Mutating a nanobody against a bacterial conserved domain protein

The target is a bacterial conserved domain protein: MLLKDNQELQLIKNSIIEGMLDYIVNDDNPAYTKADVEEFDRILEEHLLALSKTENKNSAMKCVKMTVIKLNQLNQKAGEELIETDQREGICEYIIKAGVLLGFNNENEDITEEWREW

The starting binder is a nanobody, numbered sequentially along its chain: QVKLEESGGGLVQAGGSLRLSCAASERSPGFTAMAWFRQAPGAEREFVAVILRLTGSAYYADSVKGRFTISRDNAKVTVYLQMNNLKREDTAVYFCAVMVTHSFRPLSEDFDYWGQGTQVTVSS

Modelled complex:
């Protein structure tokens, strides 16, 4: 089974996206745009592709670092308003679960904490 | 307050099909997901399927994948559960639920409004 086809990962990502889109639709002057949400989606999907090509924990952690840094940059572009508490929790679960599915980490490891700025 | 009304339950032989419906009595622009849960006698309520409002994406418990399909009516706040190839272990009261807050997991505590339930009984 490919990571991109894992229902639980897709549910996590699309639930975050659902909230971002709902915010944009209901806010008179939203802090970020649908294009930002599309970039968020792309970053998480590219993470799954890159992680699937890794063969050990060291290279898997480099993928995690890169993804977190991209998310730092996207959030900064959005005035620090794209990733709030609910999004942070979902993103961390997504990244952690992808690593668990490939056998690189366990569920209790917050492998994103070192690099995330959100 | 949203009130949810399930229909379509009943008695069916194993291998048969049923279609459940859930209609909301009021439209709520704030809901994010609609779902089905079920509870067999003496068991805890368990997740069956969920559909997201804006993306339309659907997700299923492993026990029903490939047999059940959740869908919604574009014109109404109505959700359906098509249940095919029913098994004895599918016997339960099926509940419709609506989430108005965002959650990344289909946990029962994340759903804000619940229907009364409709009985599905699968006979051998």
């Amino acid at each position: 089974m490919l990571l991109k086809d894992n229902q639980e990962l897709q549910l996590i990502k699309n639930s975050i996206i659902e909230g971002m889109l709902d915010y944009i639709v209901n806010d008179d002057n939203p802090a970020y745009t649908k294009a930002d949400v599309e970039e968020f989606d792309r970053i998480l999907e590219e993470h799954l592709l890159a992680l699937s090509k890794t063969e050990n924990k060291n290279s898997a952690m480099k993928c995690v670092k890169m993804t977190v840094i991209k998310l730092n940059q996207l959030n900064q572009k959005a005035g620090e308003e794209l990733i709030e508490t609910d999004q942070r929790e979902g993103i961390c679960e997504y990244i952690i679960k992808a690593g668990v599915l490939l056998g690189f980490n366990n569920e209790n490891e917050d492998i994103t904490e070192e690099w995330r700025e959100w | 307050q949203v009130k949810l009304e399930e229909s379509g339950g009943g008695l069916v032989q194993a291998g048969g099909s049923l279609r459940l419906s859930c209609a909301a009595s009021e439209r709520s622009p704030g809901f994010t997901a609609m779902a089905w849960f079920r509870q067999a006698p003496g068991a805890e309520r368990e997740f069956v399927a969920v559909i997201l409002r804006l993306t339309g994406s659907a997700y299923y418990a492993d026990s029903v994948k490939g047999r059940f399909t959740i869908s919604r009516d574009n014109a109404k706040v109505t959700v359906y559960l098509q249940m095919n190839n029913l098994k004895r272990e599918d016997t339960a009261v099926y509940f419709c639920a609506v989430m108005v807050t965002h959650s990344f997991r289909p946990l029962s505590e994340d759903f804000d409004y619940w229907g009364q339930g409709t009985q599905v009984t699968v006979s051998s």

Every structure and binding outcome here comes from prediction, and none has been measured.

The binder's Leu52, in CDR2, rests against the target's Leu11 and Asn14. Does mutating leucine 52 to isoleucine make a stronger or weaker binder? Weaker, by prediction. The mutant cannot be placed reliably on the target, so its contacts offer no explanation.

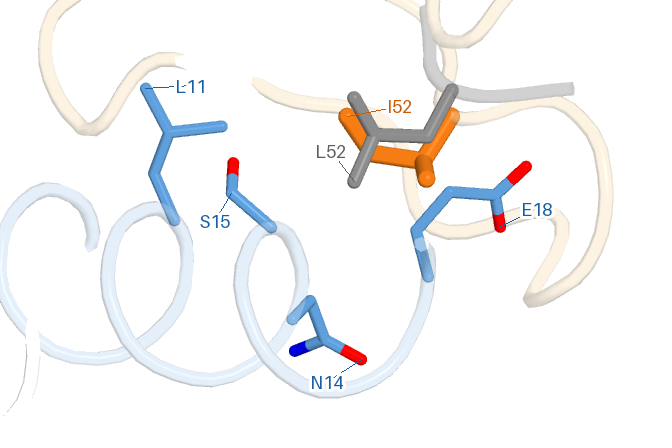
Leucine 52 to isoleucine, with the old side chain gray, the new one orange, and target residues Leu11, Asn14, Ser15 and Glu18 blue. Only one of the repeated predictions is pictured each time, with dashes for its possible hydrogen bonds; the text goes by what most predictions agree on, which may be fewer bonds.

Would mutating the same leucine 52 to tyrosine compromise the starting design's hold? Unlikely; the predicted hold stays about the same. How this mutant sits is uncertain, and leucine is kept.

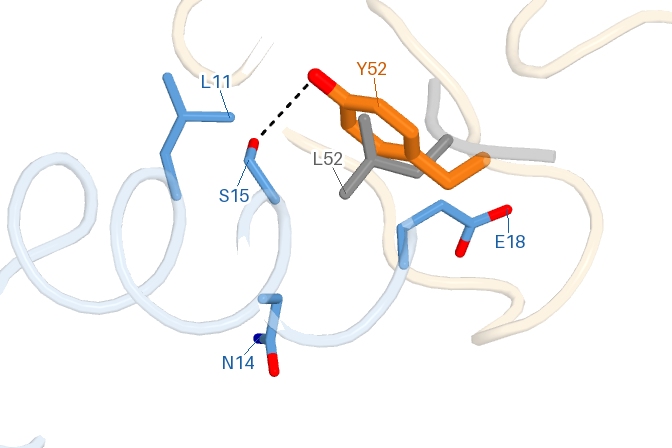
Leucine 52 to tyrosine, beside target Leu11, Asn14, Ser15 and Glu18.

The binder's Tyr59, also in CDR2, touches target Gln10 and Leu11 and hydrogen-bonds to Asn14 and the Gln10 backbone. What does tyrosine 59 to valine do to binding? Nothing notable; predicted binding holds steady. Valine's side chain cannot form those bonds, but no dependable structure shows what happens instead. Tyrosine stays.

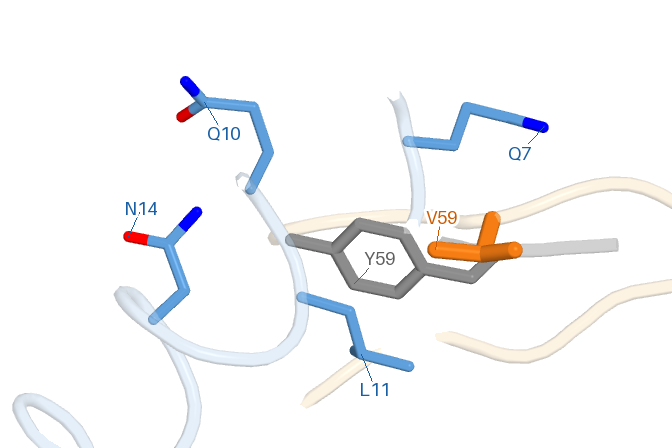
Tyrosine 59 to valine, beside target Gln7, Gln10, Leu11 and Asn14.

In CDR3, the binder's Pro106 lies against target Leu11. Does proline 106 to valine improve binding? Yes, an improvement is predicted, making this the best design so far. Valine keeps the Leu11 contact, while binder Ser103 loses its backbone hydrogen bond to target Ser15. Removing proline's ring may let the loop settle differently while still offering Leu11 a nonpolar partner.

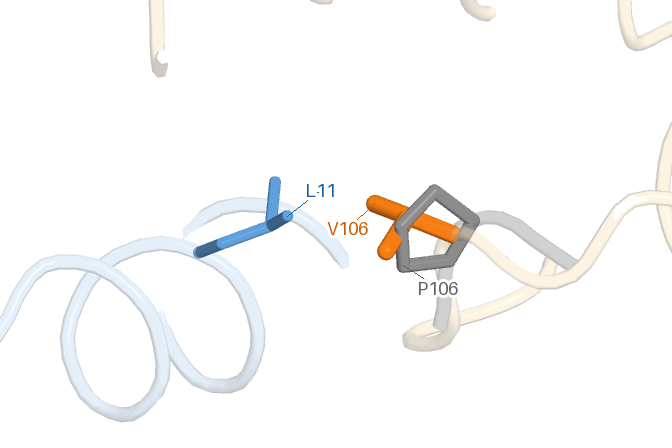
Proline 106 to valine, beside target Leu11.

With Val106 carried forward, the binder's Leu52 contacts only Asn14 on the target. After leucine 52 to isoleucine, does this design bind more or less avidly? Less avidly, the prediction suggests. Branching next to the backbone may fit poorly here, though the mutant's placement is too doubtful to tell.

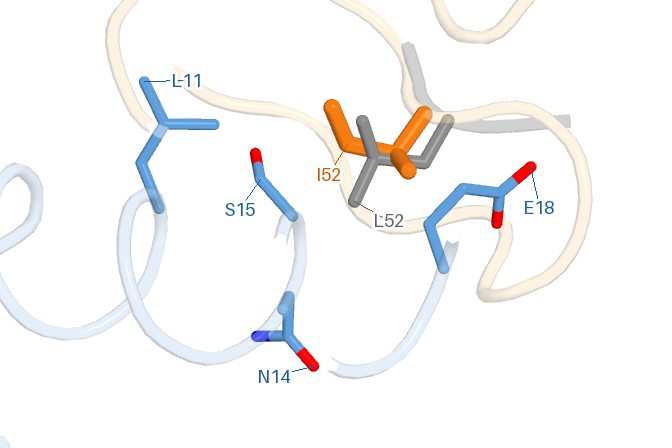
Leucine 52 to isoleucine, near target Leu11, Asn14, Ser15 and Glu18.

The binder's new Val106 leans on target Leu11. Is the valine 106 to threonine mutant a stronger or weaker binder than the best design so far? Weaker, as modelled, with no settled position on the target. Threonine has nearly valine's shape but trades a methyl for a hydroxyl, which suggests that Leu11 prefers a nonpolar neighbor.

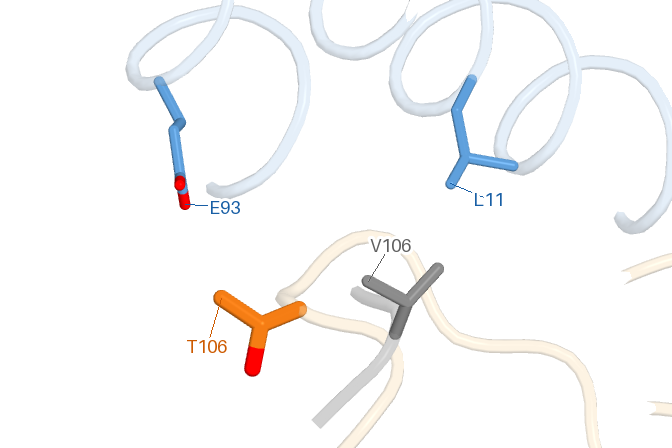
Valine 106 to threonine, overlaid on the earlier design's pose, with target Leu11 and Glu93.

The binder's Ser103, in CDR3, now only grazes target Ser15. Would serine 103 to isoleucine compromise the hold? Yes, the predicted hold is far weaker. No reliable complex emerges, but a bulky side chain may crowd the target or distort the loop. A residue with little contact is not necessarily free to change.

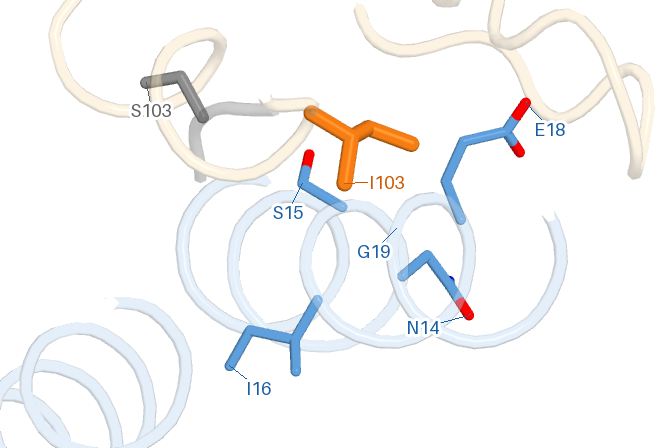
Serine 103 to isoleucine, overlaid on the earlier design's pose, with target Asn14, Ser15 and Glu18.

The binder's Tyr59 now lies along target Gln7, Gln10 and Leu11 and hydrogen-bonds to Asn14. What does tyrosine 59 to asparagine do to binding? It weakens predicted binding and leaves the arrangement unclear. Asparagine can form hydrogen bonds too, but is probably too short to span the same surface.

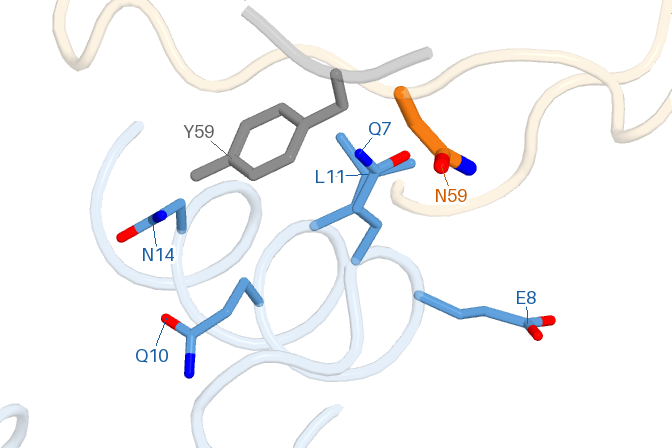
Tyrosine 59 to asparagine, beside target Gln7, Gln10, Leu11 and Asn14.

Mutating the binder's leucine 52 to glycine removes a side chain that meets target Asn14. Is this an improvement? No, it is a predicted regression. The mutant's contacts are uncertain; lost packing or a floppier loop could be responsible.

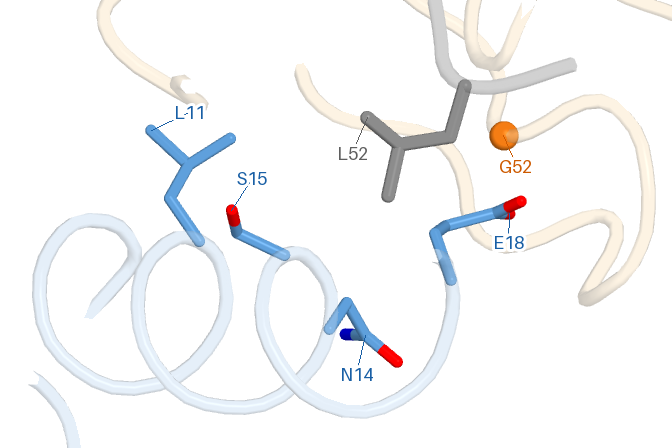
Leucine 52 to glycine, beside target Leu11, Asn14, Ser15 and Glu18.

Mutating the binder's tyrosine 59 to tryptophan replaces the phenol that meets target Gln7, Gln10, Leu11 and Asn14 with a larger ring system. Does the mutant bind more or less avidly? Less avidly, by prediction. Its placement is unreliable, but the result suggests that being aromatic is not enough, and that tyrosine's shape or hydroxyl matters.

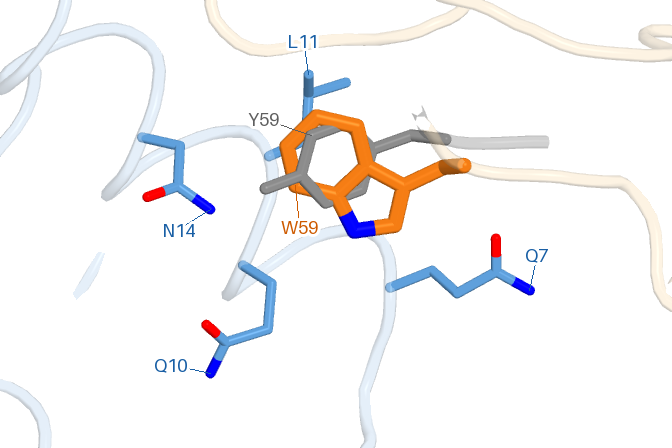
Tyrosine 59 to tryptophan, beside target Gln7, Gln10, Leu11 and Asn14.

Mutating the binder's leucine 52 to arginine puts a long, positive side chain where leucine touches target Asn14. Is this mutant a stronger or weaker binder? It is computed to be weaker. Although target Glu18 is nearby, no trustworthy structure supports a salt bridge.

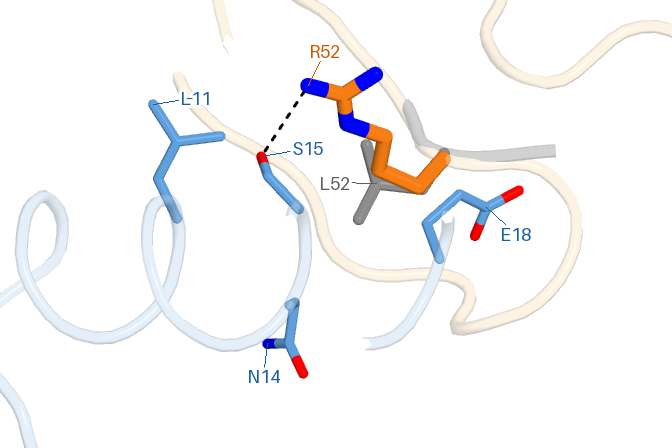
Leucine 52 to arginine, beside target Leu11, Asn14, Ser15 and Glu18.

Would leucine 52 to tyrosine, at that same contact with target Asn14, compromise the hold now that the binder carries Val106? Yes, and the predicted loss is large, with no clear binding position. This mutation is neutral in the starting design, so perhaps the Val106 design has a better fit to lose, or less room for a ring.

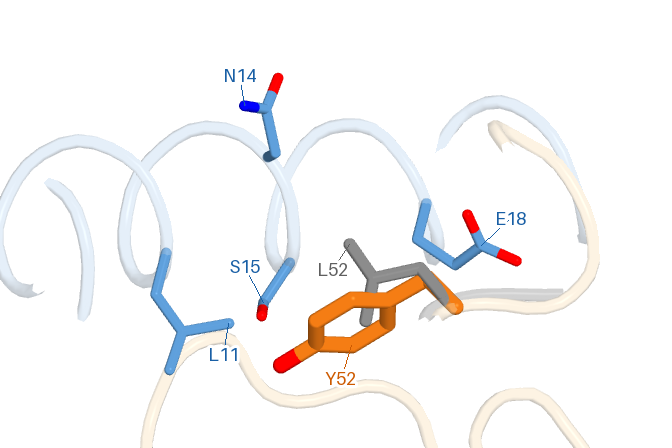
Leucine 52 to tyrosine, overlaid on the earlier design's pose, with target Leu11, Asn14, Ser15 and Glu18.

The binder's Leu54, in CDR2, touches target Glu18, Leu21 and Asp22, and its backbone hydrogen-bonds to Glu18. What does leucine 54 to tyrosine do to binding? It strengthens predicted binding, and the mutation is carried forward. Tyrosine keeps those contacts and adds a hydrogen bond to Asp22, while binder Thr55 gains one to target Glu18. A ring tipped with a hydroxyl seems to suit this partly nonpolar, partly acidic stretch of helix.

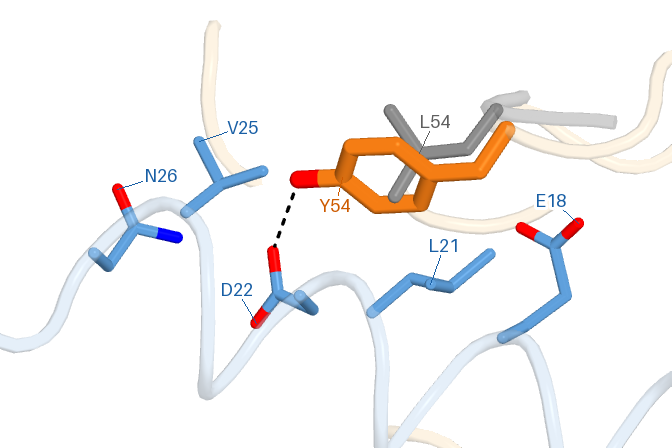
Leucine 54 to tyrosine, beside target Glu18, Leu21, Asp22 and Val25.

Next door, the binder's Thr55 hydrogen-bonds to target Glu18 through both backbone and side chain. Does threonine 55 to tyrosine improve binding? No, predicted binding regresses. Tyrosine keeps the backbone bond, reaches target Asn14 and Ile17, and hydrogen-bonds to Asp41, but gives up the side-chain bond to Glu18. These contacts alone do not explain the loss.

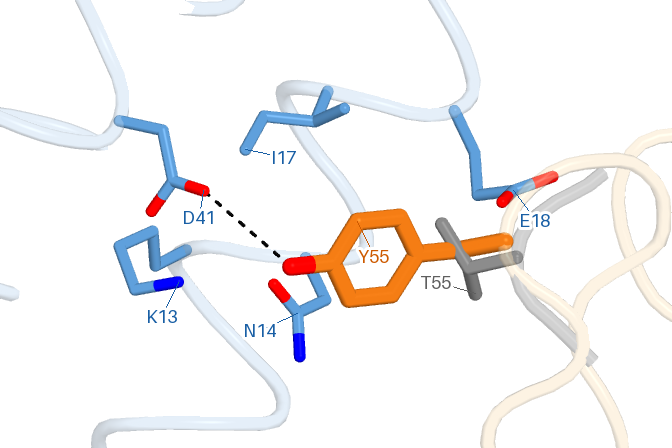
Threonine 55 to tyrosine, beside target Asn14, Ile17, Glu18 and Asp41.

In CDR3, the binder's Phe104 sits against target Ile12, Glu89, Gly90 and Glu93. After phenylalanine 104 to methionine, is binding more or less avid? Apparently neither; modelled binding looks unchanged, and phenylalanine stays. Methionine touches target Ser15 and Gly90, so its flexible chain may find a different but comparable fit.

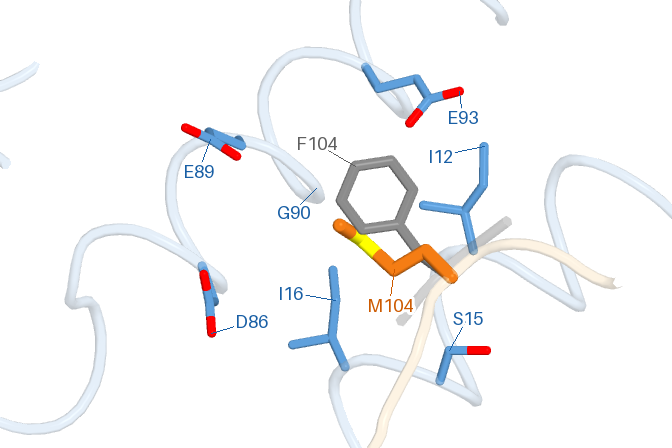
Phenylalanine 104 to methionine, beside target Ile12, Ser15, Glu89, Gly90 and Glu93.

The binder still has Thr55, hydrogen-bonded to target Glu18. Is the threonine 55 to leucine mutant a stronger or weaker binder? Stronger, by prediction, and it becomes the best design so far. Leucine retains the backbone bond and nestles against target Asn14, Ile17, Glu18 and Leu21. Like tyrosine, it gives up the side-chain bond, so that bond is dispensable. Its advantage may lie in covering both Ile17 and Leu21 with a compact nonpolar group.

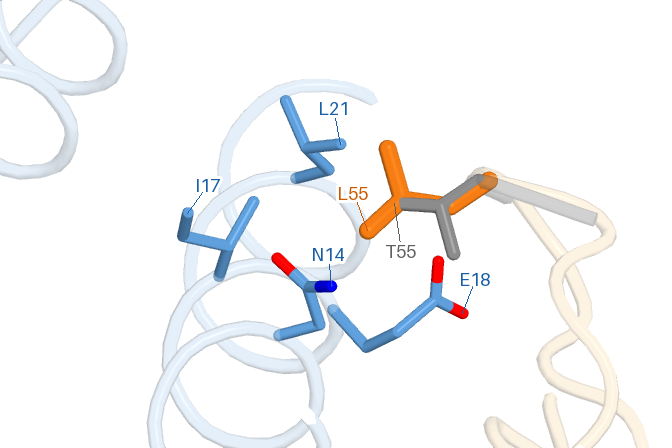
Threonine 55 to leucine, beside target Asn14, Ile17, Glu18 and Leu21.

The binder's Tyr59 still covers target Gln7, Gln10 and Leu11 and hydrogen-bonds to Asn14. Would tyrosine 59 to valine compromise this design's hold? Yes, the predicted hold weakens greatly. Valine touches Gln7 and Leu11 but loses Gln10 and the Asn14 bond, which probably outweighs binder Ser103 regaining its backbone bond to target Ser15. A mutation that is neutral at the start can become costly once the surrounding interface changes.

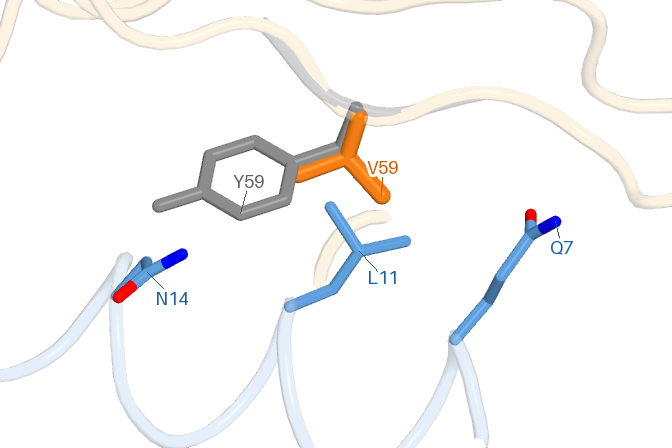
Tyrosine 59 to valine, with the old binder overlaid on the new pose, beside target Gln7, Leu11 and Asn14.

The binder's Phe104 still meets target Ile12, Glu89, Gly90 and Glu93. What does phenylalanine 104 to tryptophan do to binding? It greatly strengthens predicted binding, and the mutation is kept. Tryptophan preserves those contacts, extends to target Asp86 and adds a backbone hydrogen bond with it. The larger ring probably covers this surface between helices more fully than phenylalanine or methionine does.

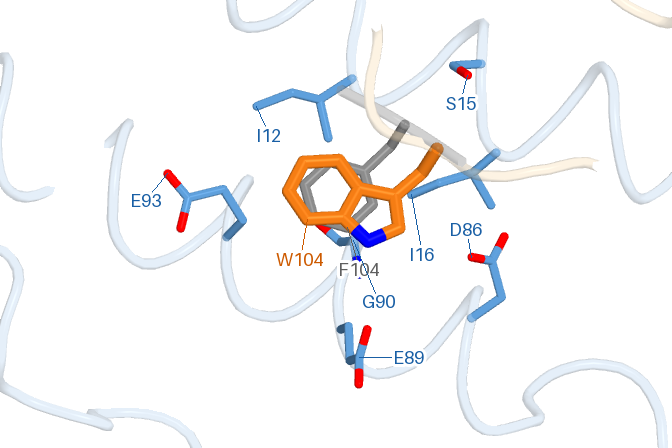
Phenylalanine 104 to tryptophan, beside target Ile12, Asp86, Glu89, Gly90 and Glu93.

The best design overall combines proline 106 to valine, leucine 54 to tyrosine, threonine 55 to leucine and phenylalanine 104 to tryptophan. It has a confidently modelled interface and is predicted to bind far better than the start: QVKLEESGGGLVQAGGSLRLSCAASERSPGFTAMAWFRQAPGAEREFVAVILRYLGSAYYADSVKGRFTISRDNAKVTVYLQMNNLKREDTAVYFCAVMVTHSWRVLSEDFDYWGQGTQVTVSS

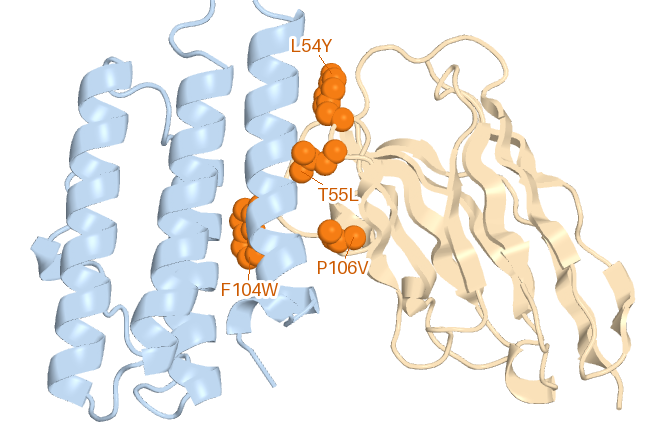
The whole final complex, with the target pale blue, the binder pale orange and the mutated side chains as orange spheres.

The predictions favor a binder that follows the target's helical face from Gln7 to Val25 and also covers the patch from Asp86 to Glu93. In CDR2, the backbone at positions 53 to 55 hydrogen-bonds to target Glu18. Position 54 does best with a ring that can hydrogen-bond to target Asp22, and position 55 with leucine against target Ile17 and Leu21. Position 52 favors leucine beside target Asn14, and position 59 favors tyrosine, which both packs and hydrogen-bonds. In CDR3, the predictions favor tryptophan's broad ring at 104 and nonpolar valine at 106, while the binder's His102, never mutated, contacts target Ser15, Glu18 and Gly19.

On the binder, the predictions argue against isoleucine, glycine, arginine or tyrosine at 52, tyrosine at 55, a smaller or larger replacement for Tyr59, bulky isoleucine at 103 and polar threonine at 106. They also advise against assuming that a mutation tolerated in an early design will be tolerated in an improved one.